Scientist: A methionine between two prolines marks this site on a UPF0033 domain-containing protein from Planctomycetota. The binder is a nanobody, numbered sequentially along its chain.

Target: MSEKIKEIDLTGLKCPMPIVQLAKLMKQLDAGDEFTAFADDPAFCLDVEAWCNKTGHELLELQNDEKRLIAVIKKKEQ

Starting nanobody: QVQLQESGGGLVQAGGSLRLSCAASGQTSDIDIMGWFRQAPGKEREFVALIDIDDGETYYADSVQGRFTISRDNAETTVYLQMNSLKPEDTAVYYCAAVGVTKGSRLTVYAYWGQGTQVTVSS

A model of the two together, with the target as the first chain:
Amino acid sequence: MSEKIKEIDLTGLKCPMPIVQLAKLMKQLDAGDEFTAFADDPAFCLDVEAWCNKTGHELLELQNDEKRLIAVIKKKEQ
Amino acid sequence: QVQLQESGGGLVQAGGSLRLSCAASGQTSDIDIMGWFRQAPGKEREFVALIDIDDGETYYADSVQGRFTISRDNAETTVYLQMNSLKPEDTAVYYCAAVGVTKGSRLTVYAYWGQGTQVTVSS
Repeated sequence: MSEKIKEIDLTGLKCPMPIVQLAKLMKQLDAGDEFTAFADDPAFCLDVEAWCNKTGHELLELQNDEKRLIAVIKKKEQ
Repeated sequence: QVQLQESGGGLVQAGGSLRLSCAASGQTSDIDIMGWFRQAPGKEREFVALIDIDDGETYYADSVQGRFTISRDNAETTVYLQMNSLKPEDTAVYYCAAVGVTKGSRLTVYAYWGQGTQVTVSS
């Protein structure tokens, strides 16, 4: 089987590109899979929260680490 | 490497229409999103429209929803922006954007930008 995706680096992308890429990534994941996303668009913090609330995916962690945002996300069950 | 070339900009009266084109060339096999941003003088570059190259899904900024349509040419990696009911506030340099994604357990996303094409809407 192919390697399981663990991380996606979205730095350099502007709204709404990071969220569109996350939606595309979800098509490649299994239910319950976890991954880490990195981004540097200031809007990402609010956008990823809203997106997880809308879709049902779990936002396990969201932190700002100096020059980037780090989100740990789990694909919803079903 | 990917090169993006915009065309179709120009001067048009309010209420008019224009069609922008963006042709991608080079190593385009990894490109999975293409679209348009715009920048008016003194403002930040803002989102206009995107199309998912894989499944054809489209996304629009609220300010252009219902007036602009993004589409693609199946034969090449070329996208179009049909702009109808143009307003003076649509005046901007329009930039084509393309996004590619690497493979593996860690994905890296790259954005490519065109040089821009001027759209001017007069009242």

How do they meet?

Colleague: The binder's framework and CDR2 cover target Pro16 and Met17, CDR1 faces the helix carrying Gln21 and Lys24, and CDR3 pairs with the strand at Glu7 and Asp9. All structures and outcomes here come from computation, not experiment.

Scientist: Edited residues are always the binder's, and their partners the target's. The opening round combines I33V and L107Y. Ile33 touches Val20, Gln21 and Lys24; Leu107 touches Ile5 and Ile8.

Colleague: Predicted affinity increases, making this the current lead. Val33 retains only Lys24, but Tyr107 adds Leu25 and a hydrogen bond to Gln28. Its longer reach and hydroxyl may explain the gain.

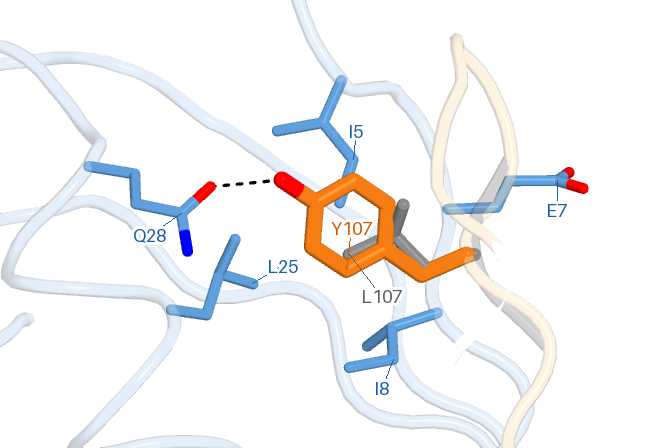
L107Y near target Ile5, Ile8, Leu25 and Gln28, with the old side chain gray, the new orange and the target blue. Here and below, any dashes link polar atoms that lie close in one sampled model; the discussion ignores those that don't recur across predictions.

Scientist: What about V99T with T108I? Val99 rests against Leu13, Met17 and Gln21, while Thr108 grazes Asp9.

Colleague: Predicted affinity increases, and both edits carry forward. Thr99 keeps Leu13 and Met17 and hydrogen-bonds to Gln21, plausibly suiting a partly polar spot. Ile108 stays peripheral, and binder Arg45 gains a backbone hydrogen bond with Lys14.

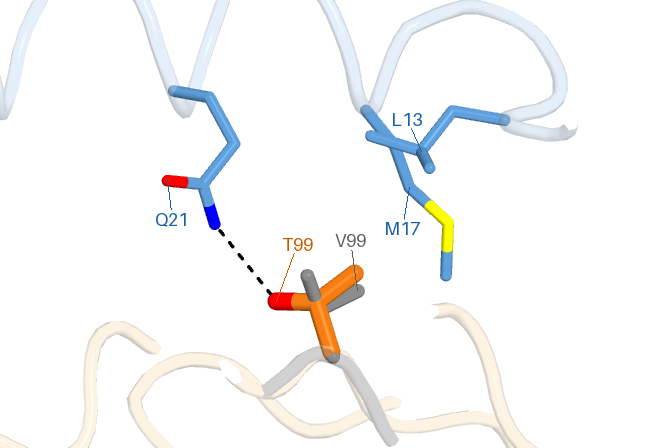
V99T beside target Leu13, Met17 and Gln21.

Scientist: And T99W with Y107T, replacing the partners of Gln21 and Gln28?

Colleague: Predicted affinity decreases sharply. Both glutamine bonds vanish, Trp99 touches only Met17, and Thr107 loses Ile5 and Leu25. One is probably too bulky, the other too short.

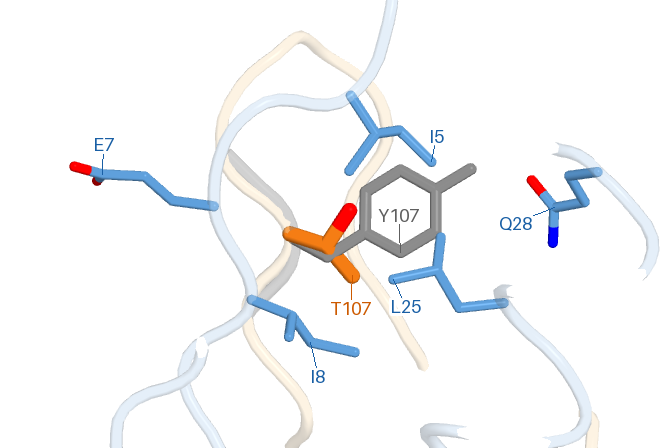
Y107T near target Ile5, Ile8, Leu25 and Gln28.

Scientist: Next come G104D and S105L. Gly104 skims Glu3 and Ile5; Ser105 hydrogen-bonds to Glu3 and pairs its backbone with Lys6 and Glu7.

Colleague: That pair decreases predicted affinity. Leu105 merely touches Glu3, without those bonds, and Asp104 only brushes Ile5. Replacing flexible glycine may distort the loop, or leucine may suit these charged neighbors poorly.

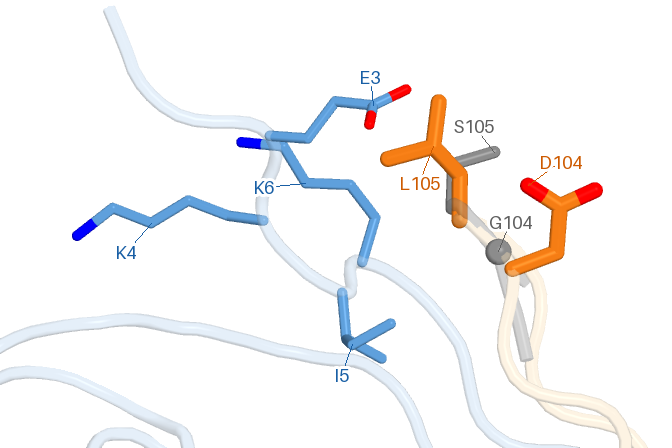
S105L and G104D beside target Glu3, Lys4, Ile5 and Lys6.

Scientist: How about A97S and T99V? Ala97 hardly reaches Met17, and Thr99 bonds to Gln21.

Colleague: There is a decrease in predicted affinity. Ser97 finds no stable partner, while Val99 touches Met17 and Gln21 without hydrogen bonding. Valine is threonine's size, which suggests the hydroxyl matters.

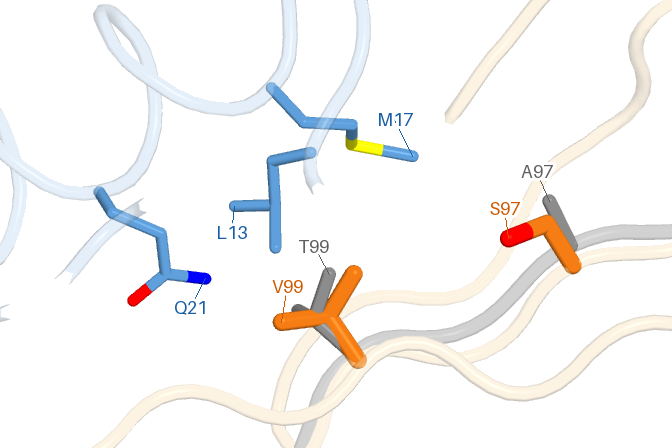
T99V and A97S near target Leu13, Met17 and Gln21.

Scientist: Take D32L with Y107H. Asp32 bonds to Gln21 and lies against Lys24; Tyr107 reaches Leu25 and Gln28.

Colleague: Predicted affinity decreases greatly. Leu32 keeps Lys24 but cannot offer Gln21 a side-chain hydrogen bond, and His107 misses Leu25 and Gln28. Either loss could contribute.

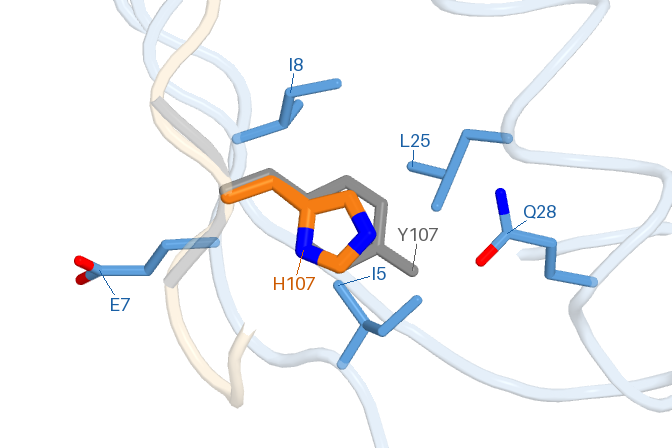
Y107H near target Ile5, Ile8, Leu25 and Gln28.

Scientist: What of V101E with Y107I? Val101 grazes Gln21, and Tyr107 spans strand and helix.

Colleague: The decrease in predicted affinity is large. The variant has no reliable binding pose, so contacts cannot explain it.

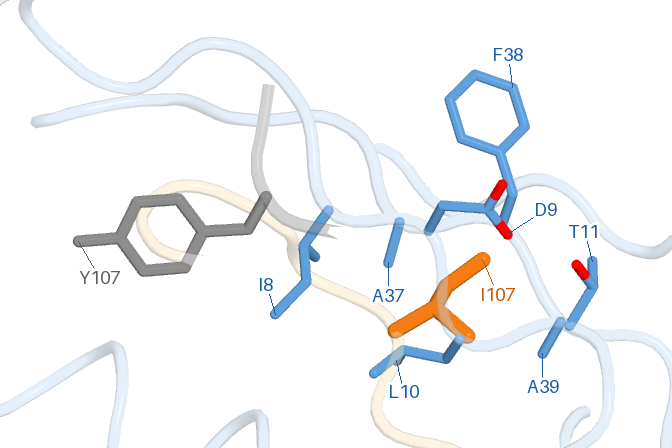
Y107I, with the variant overlaid on the earlier design's pose, near target Ile8, Asp9, Leu10 and Thr11.

Scientist: Now D32N and A111M. Asp32 holds Gln21, while Ala111 lightly touches Gly12 and Leu13.

Colleague: Predicted affinity is about unchanged, so the current lead stays. Asn32 preserves the bond, suggesting that charge is dispensable there. Met111 contacts Leu13, but binder Phe37 loses Met17.

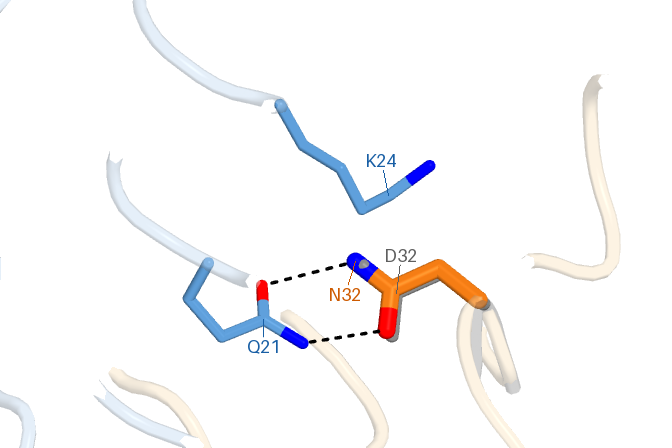
D32N beside target Gln21 and Lys24.

Scientist: And T99I with Y107L, at the positions bonding to Gln21 and Gln28?

Colleague: Here predicted affinity decreases. Ile99 touches Met17 and Gln21, and Leu107 touches Ile5 and Ile8, but both glutamine bonds go. Hydrocarbon side chains apparently cannot replace the hydroxyls.

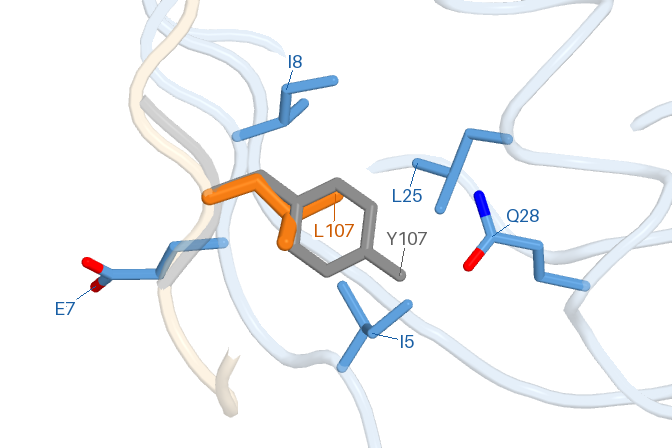
Y107L near target Ile5, Ile8, Leu25 and Gln28.

Scientist: Suppose Y107I accompanies A111F, changing the partner of Leu25 and Gln28 and the alanine skirting Leu13.

Colleague: Predicted affinity holds roughly steady, and neither edit is kept. Ile107 loses Leu25 and Gln28, while Phe111 reaches Met17, perhaps compensating. Tyrosine is therefore not indispensable, and V101E becomes the likelier cause of the earlier lost pose.

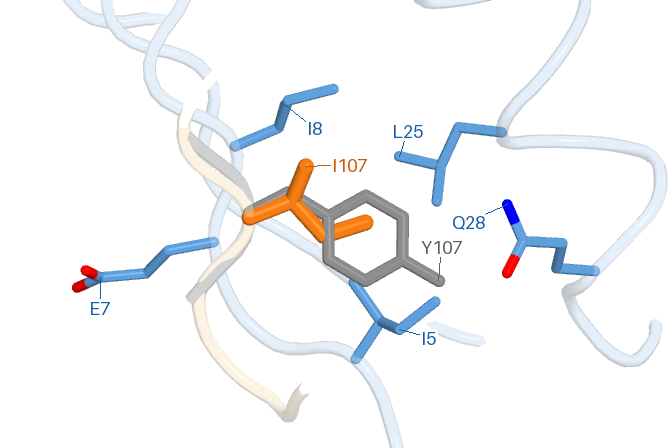
Y107I near target Ile5, Ile8, Leu25 and Gln28.

Scientist: In CDR2, what do D52L and Y59F do? Asp52 forms a salt bridge with Lys24, and Tyr59 leans on Val20.

Colleague: They decrease predicted affinity. Leu52 touches Val20 and Lys24, but Phe59 has no lasting contact. Binder Asp52 and Asp54 no longer bridge to Lys24, and a new bridge from binder Asp32 seems insufficient.

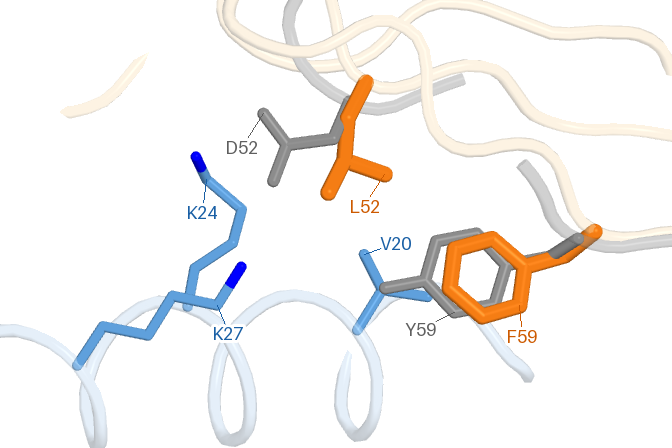
D52L and Y59F near target Val20, Lys24 and Lys27.

Scientist: Consider S105R with Y110K. Ser105 bonds to Glu3, Lys6 and Glu7; Tyr110 just brushes Leu13.

Colleague: Predicted affinity increases, and this becomes the current lead. Arg105 gives up the Glu3 hydrogen bonds, but keeps the backbone pairing and lies along Glu3 and Lys6. Lys110 remains marginal. Positive charge may suit the nearby acids, although no new salt bridge appears.

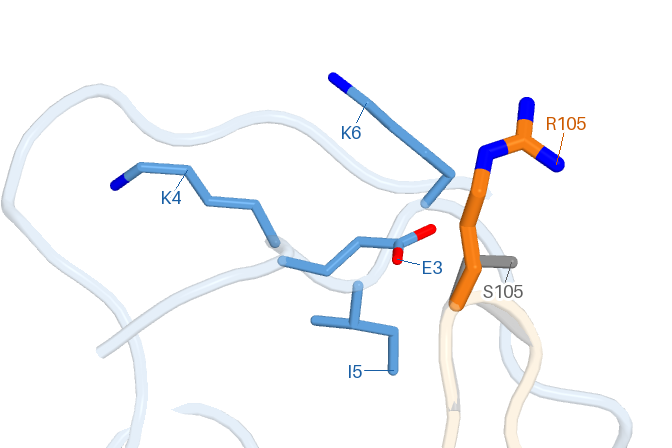
S105R beside target Glu3, Lys4, Ile5 and Lys6.

Scientist: And D32N with K103R? Asp32 meets Gln21 and Lys24, while Lys103 scarcely reaches Gln28.

Colleague: Predicted affinity barely moves, leaving the current lead in place. Both replacements keep the old contacts, as their similar chemistry would suggest.

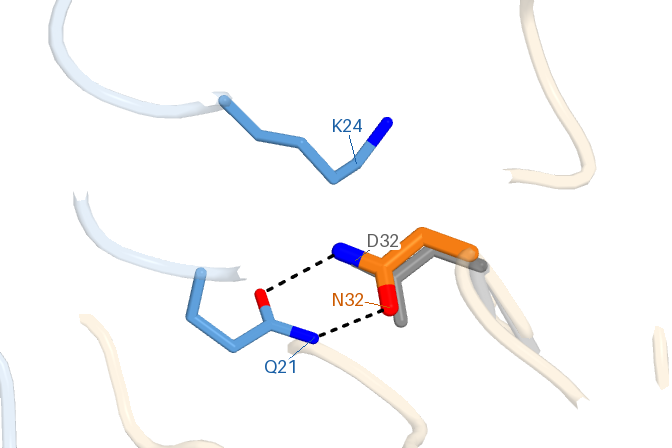
D32N beside target Gln21 and Lys24.

Scientist: What about V33Y with R105N? Val33 touches Lys24, and Arg105 lies along Glu3 and Lys6.

Colleague: The result is decreased predicted affinity. Asn105 retains only the backbone pairing. Tyr33 adds Val20 and Gln21, but may crowd binder Asp32 and Asp52, which stop packing against Lys24.

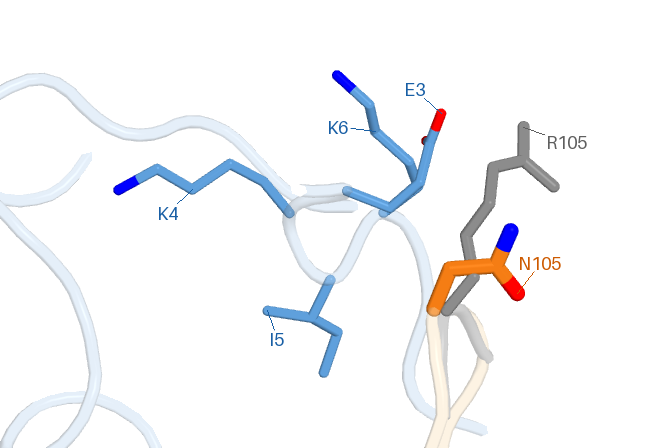
R105N beside target Glu3, Lys4, Ile5 and Lys6.

Scientist: Then D32E and R106K? Asp32 bonds to Gln21; Arg106 bridges to Glu7 and Asp9, close to the target's positive Arg68.

Colleague: Predicted affinity stays much the same, and the edits are dropped. Glu32 keeps the bond. Lys106 still touches Glu7 and loses both bridges, perhaps offset by less repulsion from Arg68.

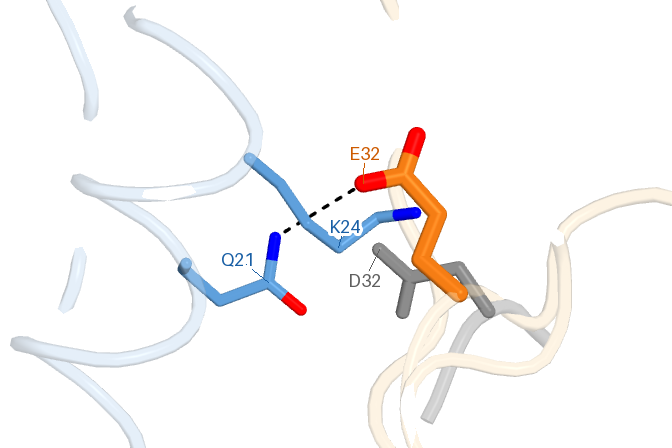
D32E beside target Gln21 and Lys24.

Scientist: How does D52L fare with V109F? Asp52 pairs with Lys24, and Val109 sits among Ile8, Leu10, Leu13 and Gln21.

Colleague: Predicted affinity decreases steeply. Binder positions 52 and 54 again lose their Lys24 bridges. Phe109 keeps valine's partners, but binder Tyr107 loses Leu25, hinting that the ring wedges CDR3 outward.

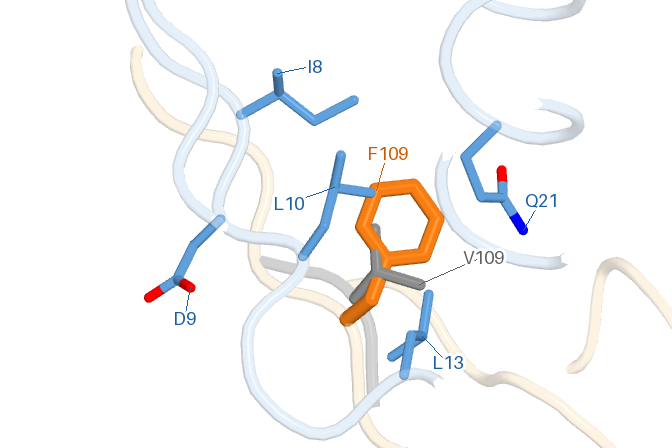
V109F among target Ile8, Asp9, Leu10, Leu13 and Gln21.

Scientist: Which design is best overall?

Colleague: The one carrying I33V, V99T, S105R, L107Y, T108I and Y110K. Its predicted affinity is far above the start's, with a confidently modelled interface.

Its sequence: QVQLQESGGGLVQAGGSLRLSCAASGQTSDIDVMGWFRQAPGKEREFVALIDIDDGETYYADSVQGRFTISRDNAETTVYLQMNSLKPEDTAVYYCAATGVTKGRRYIVKAYWGQGTQVTVSS

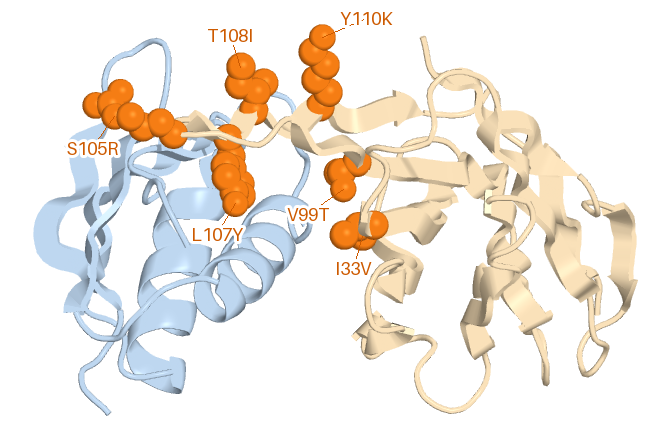
The final complex, with the target pale blue, the binder pale orange and side chains differing from the start as orange spheres.

Scientist: So what does this target want?

Colleague: The predictions favor a CDR3 whose backbone pairs with target Lys6, Glu7 and Asp9 through binder positions 105, 107 and 109. They favor arginine at 105, compact valine at 109, and tyrosine at 107 reaching Leu25 and Gln28, though isoleucine is tolerated alongside binder Phe111.

Target Gln21 suits hydrogen-bonding partners: threonine at 99, and aspartate, asparagine or glutamate at 32. Target Lys24 and Lys27 suit the acidic CDR2, while binder Phe37, Phe47 and Leu50 give Pro16 and Met17 a hydrophobic bed.

Since edits come in pairs, individual blame is uncertain, but the predictions argue against hydrophobic replacements at 32, 52, 99 and 105, large rings at 33 and 109, and glutamate at 101.